The target is a pentatricopeptide protein from Heracleum sosnowskyi.

Target sequence: MLSAGLIPDICIYSTLINGLSKNGHLEKARSLFDNLPLKGLRPNVKTYTMMIQAYCHDGLLNDANELFLKMEANGCLPNDVTYNTLIRGFFHNKKYNEAGVLMDEMCARGFSADASTASVLLDLLKSQEQNPALLALRKKFLT

Starting minibinder sequence: MSRREYYKRRIREARRELEEVEEAEKEAKKSGDDEGAEKIRMVILFLRFIILILTALYRAASQ

Here is the predicted structure of the unmutated complex.
Amino acid sequence: MLSAGLIPDICIYSTLINGLSKNGHLEKARSLFDNLPLKGLRPNVKTYTMMIQAYCHDGLLNDANELFLKMEANGCLPNDVTYNTLIRGFFHNKKYNEAGVLMDEMCARGFSADASTASVLLDLLKSQEQNPALLALRKKFLT
Amino acid sequence: MSRREYYKRRIREARRELEEVEEAEKEAKKSGDDEGAEKIRMVILFLRFIILILTALYRAASQ
């Protein structure tokens, strides 16, 4: 990689972290992520979002949320991909209240649900056909 | 009415309904009606989703 020396940049480490997490090596991915400052590298939005996704995939929602709060505290602002990733993670783990709060926050920051997030929510809505309050809501706002 | 005004009106309506439903959820919690509270939480979730969709449409109509 082509920094001013032979030292790998944040892009290469992000690729390694993603590969480790997707291949079932979450603890190795976490260790590499945590060591980035010792290498003189700062995680960027993509790096944080990859780790958040990895935590969500393994059901480690407390770790995902903690990292989400830490990224902004460290001056790295969550973007639309970050929000949609965390929302889907909470949603898939049936943490609906938390997902709803994140959706409200995402909306307030000017971001929108992506197709994957919208699809998950619409599938859940279809599964709730026996809930009369949701049927009324669908008629009022969605038809 | 313009599409922008239509979406803005619908957002306002959905947010007012969300406030009412959030109060109903609080009352269900206070009374110990856990099943009722859970059904109300699903309504809250989908109202927030609807507001998110309508807000995206409003912003698109504003551009």

All structures and outcomes described here are computational predictions, evaluated at the binding interface rather than measured.

## Variant 1: R41F/F49I/L52R

The starting design is the first template, the best design so far, on which mutations are made. Its Arg41 grazes target Asn97, Phe49 lies against target Met103, Ala118 and Leu121, and Leu52 meets target Met103, Met106, Cys107 and Ala113. With R41F/F49I/L52R, predicted affinity is far lower, and the binder cannot be placed reliably. Putting a charge among the largely nonpolar neighbours of Leu52 is a plausible cause, although the three mutations cannot be separated.

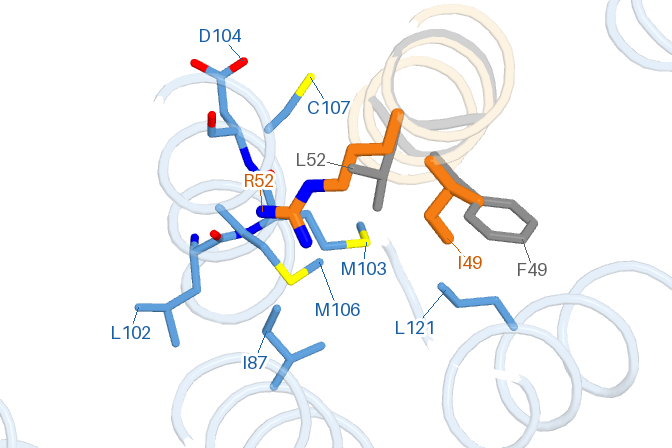
L52R and F49I, overlaid on the template's pose near target Met103, Met106, Cys107 and Leu121, with old side chains gray, new ones orange and target residues blue. Throughout, dashed lines are the polar contacts of just the one model drawn; the text goes by what most predictions agree on, which may be fewer bonds.

## Variant 2: R41A/R48K

R41A removes the binder arginine that grazes target Asn97, while R48K replaces one resting on target Gly100 and Val101. The pair is predicted to stabilize the complex and becomes the template. Lys48 keeps the Gly100 contact and forms a salt bridge with target Asp104, whereas Ala41 only brushes target Tyr96 and Asn97. The new charge pair probably outweighs a lost contact between binder Ile50 and target Leu142, though Ala41 may also contribute.

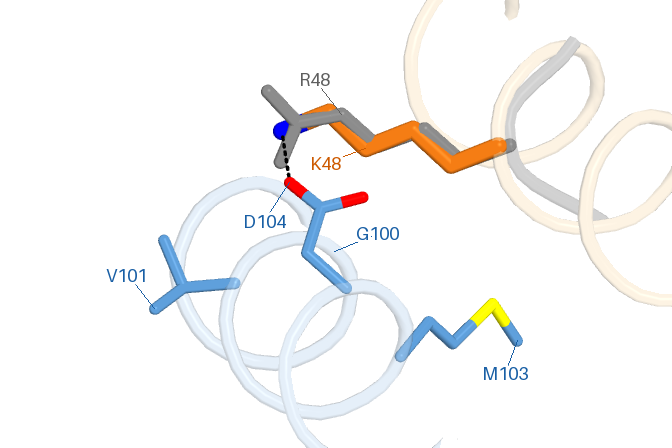
R48K beside target Gly100, Val101, Met103 and Asp104.

## Variant 3: M42Y/L47W/K48R

In the template, Met42 touches target Tyr96, Leu124 and Gln128, Leu47 touches target Leu137, and Lys48 pairs with target Asp104. M42Y/L47W/K48R is expected to reduce affinity sharply. Tyr42 keeps the same neighbours and Trp47 additionally reaches target Phe141, but Arg48 forms no salt bridge. Binder Arg10 and Ala14 also lose their hold on the target's Lys140–Phe141 segment, suggesting that the bulky tryptophan crowds the first helix away.

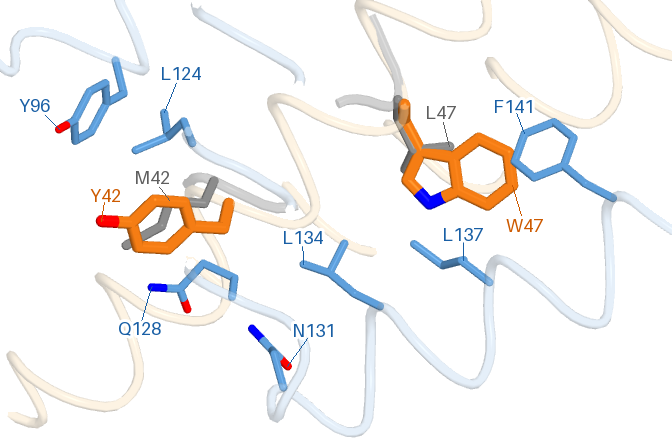
M42Y and L47W with target Tyr96, Leu124, Gln128, Leu137 and Phe141.

## Variant 4: A14N/M42W/R59D

Binder Ala14 sits against target Phe141, Met42 lies by target Tyr96, Leu124 and Gln128, and Arg59 hydrogen-bonds to the backbone of target Cys107. A14N/M42W/R59D is predicted to be very damaging. Trp42 finds no new partners, and neither Asn14 nor Asp59 holds a steady contact. Binder Arg10 also leaves target Phe141, and binder Leu45 leaves target Tyr96. The penalty may be cumulative, including aspartate's inability to donate a hydrogen bond as arginine does.

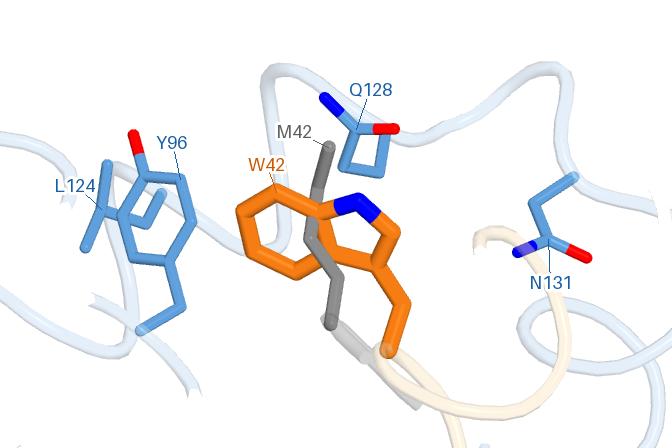
M42W among target Tyr96, Leu124, Gln128 and Asn131.

## Variant 5: F49M

F49M exchanges the binder's aromatic ring against target Met103, Ala118 and Leu121 for a flexible thioether chain. The variant is far inferior by the score. Met49 gives up Ala118 but reaches target Phe91, Leu124 and Leu125, so the contacts alone do not explain the loss. In this template, a rigid ring may simply fill the space better.

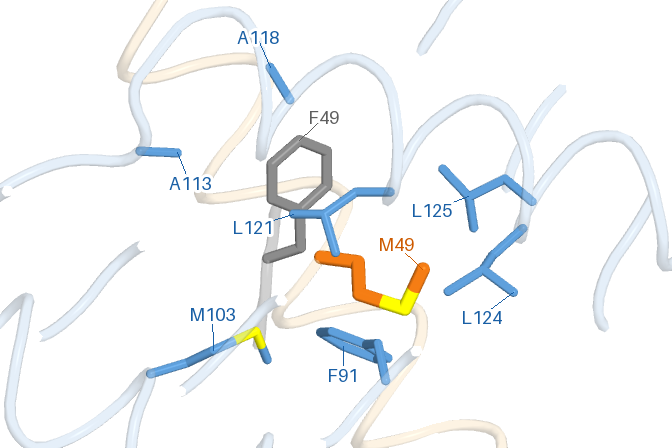
F49M with target Phe91, Met103, Ala118, Leu121, Leu124 and Leu125.

## Variant 6: E25D

Binder Glu25 hydrogen-bonds to target Asn97, and E25D shortens it by one methylene while keeping its charge. The mutation is predicted to be tolerated, with essentially no change, and the template is retained. Asp25 makes no lasting target contact, which suggests that this hydrogen bond contributes little.

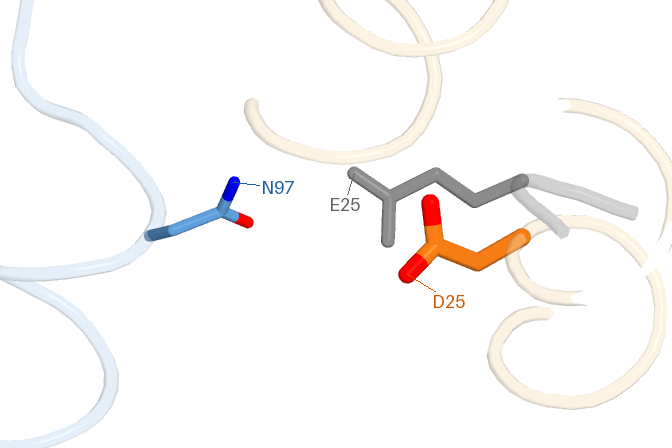
E25D next to target Asn97.

## Variant 7: E13H/A14D/K48R

Binder Glu13 skims target Phe141, Ala14 rests on the same ring, and Lys48 bridges to target Asp104. Predicted affinity is lower for E13H/A14D/K48R. His13 and Asp14 do not engage the target, and binder Arg10 and Leu47 lose target Phe141 and Leu137, respectively. Arg48 hydrogen-bonds to the target's Gly100 backbone, while binder Arg15 takes over the Asp104 salt bridge. Since that charge pairing survives, the weakened packing around Phe141 is the likelier cost.

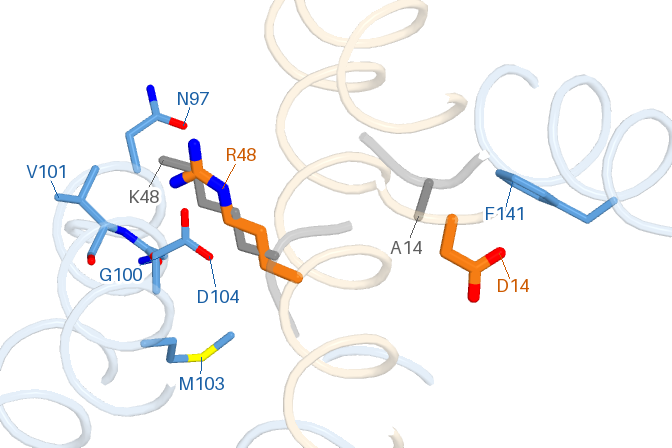
K48R and A14D with target Gly100, Asp104 and Phe141.

## Variant 8: V43I/K48E

V43I enlarges a binder residue touching target Leu134, and K48E reverses the charge facing target Asp104. Together they are predicted to destabilize the complex severely, and no dependable binding arrangement emerges. Repulsion between Glu48 and Asp104 is the most natural reading, although the extra bulk of Ile43 is not tested alone.

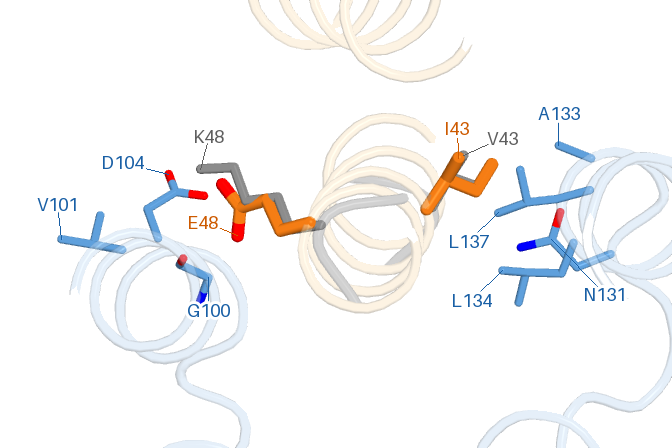
V43I and K48E, superimposed on the template's pose, near target Leu134, Gly100 and Asp104.

## Variant 9: K48H/R59L

K48H/R59L replaces both the binder's salt bridge partner for target Asp104 and its hydrogen bond donor to the target's Cys107 backbone. Predicted affinity is much lower, and the binder's position is uncertain. Histidine is shorter than lysine and mostly neutral, and a leucine side chain cannot hydrogen-bond, so both polar attachments are presumably lost.

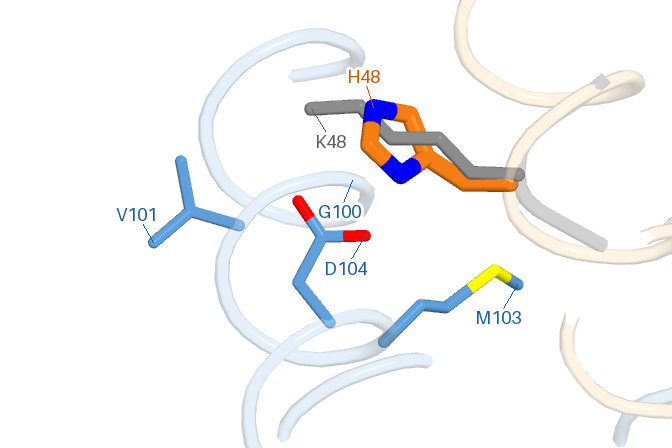
K48H, placed on the template's pose, by target Gly100, Val101, Met103 and Asp104.

## Variant 10: E13H/I50P/L52V

Binder Glu13 lightly touches target Phe141, Ile50 lies on target Leu137 and Phe141, and Leu52 contacts target Met106, Cys107 and Ala113. E13H/I50P/L52V is expected to reduce affinity greatly. His13 and Pro50 lack stable contacts, the shorter Val52 reaches only target Cys107 and Ser112, and binder Arg10 releases target Lys140 and Phe141. Proline has no backbone amide hydrogen and probably distorts the second helix, besides removing a hydrophobic contact.

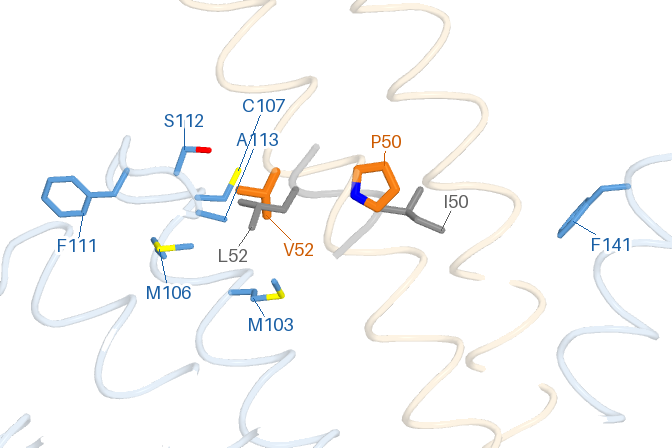
L52V and I50P with target Met106, Cys107, Ser112, Ala113 and Phe141.

## Variant 11: F46A

Binder Phe46 lies against target Leu125, Leu134 and Leu137, and F46A cuts it back to a methyl group. This mutation is predicted to be advantageous and is carried forward in the template. Ala46 retains only Leu125, which binder Phe49 now also reaches, while binder Leu52 loses target Met106. The ring at 46 may be too bulky for this site, so that removing it lets the helix settle more comfortably.

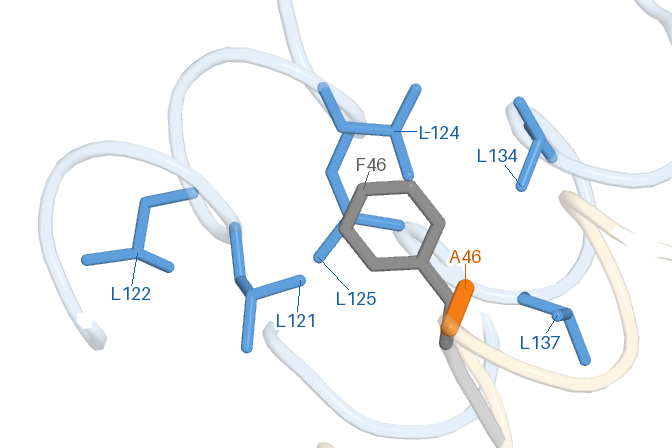
F46A among target Leu121, Leu125, Leu134 and Leu137.

## Variant 12: F49M/R59K

In the new template, Phe49 contacts target Met103, Ala118, Leu121, Leu122 and Leu125, and Arg59 still bonds to the target's Cys107 backbone. F49M/R59K is inferior by the score. Met49 trades Ala118 and Leu122 for target Phe91 and Leu124, and Lys59 hydrogen-bonds to target Ser112 and the Gly110 backbone. Binder Leu52 gains packing, but binder Glu25, Glu38 and Met42 leave the target's Tyr96–Asn97 patch. The new contacts apparently do not make up for those surrendered.

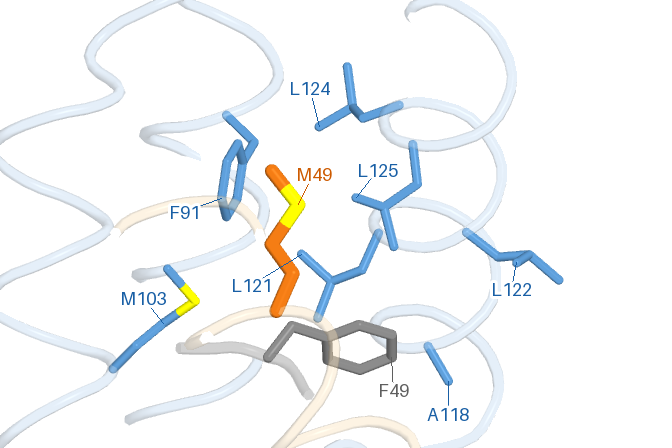
F49M with target Phe91, Met103, Ala118, Leu121, Leu122 and Leu125.

## Variant 13: F49M

F49M is now made alone in the Ala46 template, again replacing the ring that spans target Met103, Ala118, Leu121, Leu122 and Leu125. It is predicted to destabilize the complex. Met49 touches only target Met103, Thr117 and Leu121, and binder Leu45, Ala46 and Leu52 lose target Leu121, Leu125 and Ala113, respectively, despite small gains elsewhere. Methionine's varying contacts suggest that it does not by itself seat the helix as firmly as phenylalanine.

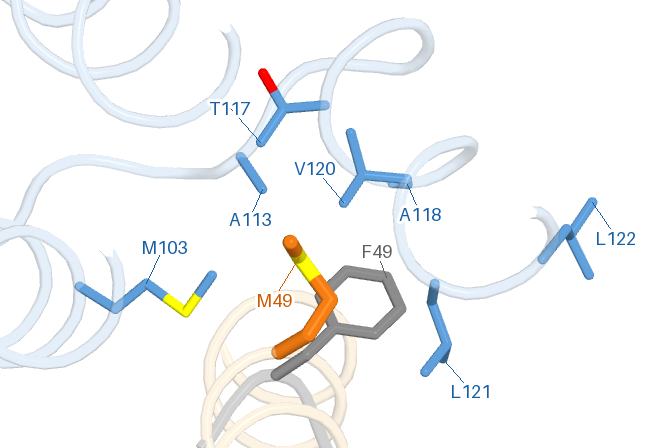
F49M near target Met103, Thr117, Ala118 and Leu121.

## Variant 14: D34K/M42E

Binder Asp34 has no regular target partner, and Met42 now rests only on target Tyr96. With D34K/M42E, predicted affinity is lower. The binder shifts, Glu42 hydrogen-bonds to target Asn131, and Lys34 stays unengaged. Binder Phe49 and Leu52 gain packing, but binder Glu13, Glu25 and Glu38 lose target Phe141, Asn97 and Tyr96, respectively. A carboxylate may be a poor substitute for methionine beside the tyrosine ring, though D34K could share responsibility.

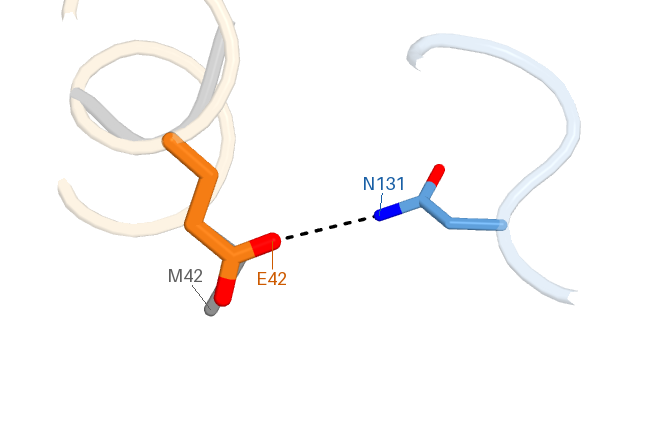
M42E and target Asn131, with the template binder overlaid on the new pose.

## Variant 15: E17Q/F49M/A56F

Binder Glu17 forms a salt bridge with target Lys140, Phe49 occupies the hydrophobic surface around target Leu121, and Ala56 just brushes target Ser112. E17Q/F49M/A56F is expected to enhance affinity and becomes the template. Gln17 hydrogen-bonds to Lys140, Met49 meets target Phe91, Leu121, Leu124 and Leu125, and Phe56 covers target Asp114, Ala115 and Ala118. The binder shifts, bringing its Leu52 and Ile53 onto Leu121 while its Glu25, Glu38 and Met42 leave target Tyr96 and Asn97. Because F49M alone is unfavorable, the gain probably depends on its companions, perhaps on Phe56 covering the Ala118 surface that Phe49 vacates.

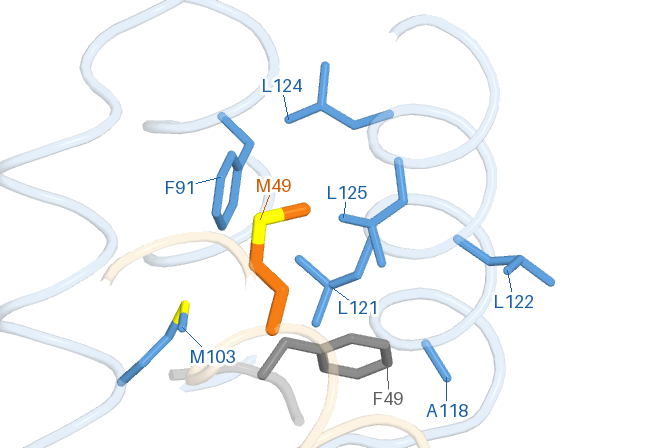
F49M with target Phe91, Ala118, Leu121, Leu124 and Leu125.

## Variant 16: R10H/A14M/Q17N

Binder Arg10 bonds to the target's Lys140 backbone and, like Ala14, lies on target Phe141, while Gln17 hydrogen-bonds to Lys140. R10H/A14M/Q17N is predicted to be highly damaging. His10 loses contact, and Met14 and Asn17 merely graze Lys140. The binder moves back toward target Tyr96 and Asn97, and its Met49 loses target Phe91, Leu124 and Leu125. Shorter side chains at 10 and 17, with a larger one between them, probably spoil the first helix's fit.

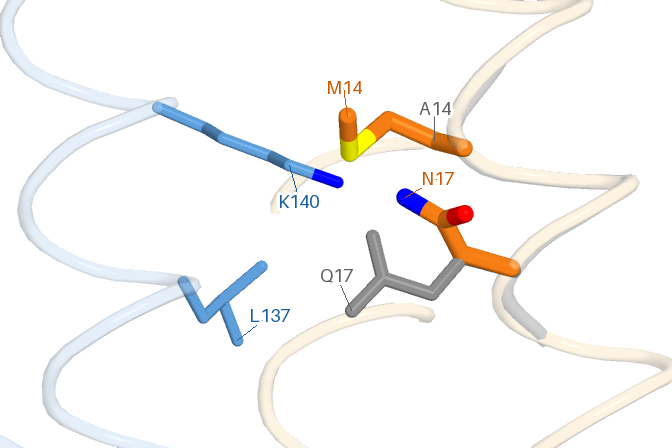
Q17N and A14M near target Leu137 and Lys140, with the template binder superimposed on the new pose.

## What the predictions favor

Variant 15 is the best design overall. It carries E17Q/R41A/F46A/R48K/F49M/A56F, has a confidently modelled interface, and is far superior to the starting design by the score.

Final sequence: MSRREYYKRRIREARRQLEEVEEAEKEAKKSGDDEGAEKIAMVILALKMIILILTFLYRAASQ

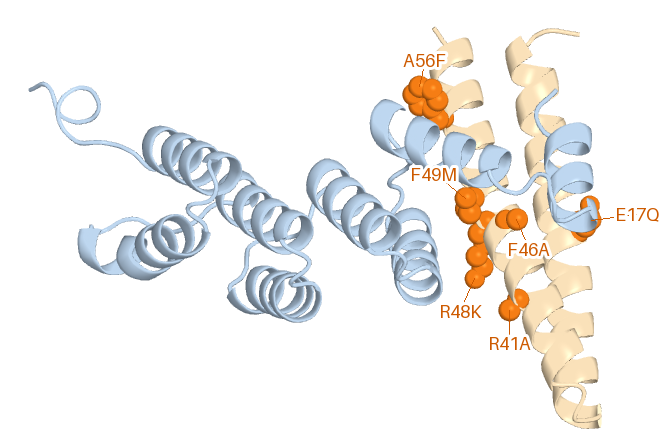
The final complex, with the target pale blue, the binder pale orange and side chains that differ from the start as orange spheres.

The predictions favor a hydrophobic face on the binder's second helix. Leu45 covers target Tyr96; Met49, Leu52 and Ile53 surround target Leu121; and Leu47, Ile50 and Leu54 together cover target Leu137, Phe141 and Leu142. Size matters by position: alanine is preferred to phenylalanine at 46, while an aromatic ring at 56 fits over target Ala115 and Ala118. Position 49 prefers phenylalanine to methionine as a single change, and methionine succeeds only alongside Gln17 and Phe56.

At the edges, the predictions favor lysine at binder position 48 facing target Asp104 and a long hydrogen bond donor at 59. On the first helix, they favor Arg10, a small Ala14 and a long polar residue at 17 against target Lys140 and Phe141. The hydrogen bond to target Asn97 appears dispensable.

Changes to avoid, judged from combined mutations, are acid or histidine at binder position 48, charge at 52, proline at 50, larger residues at 14, and bulky aromatics or acid at 42. Above all, the predictions favor keeping the first helix seated on target Phe141.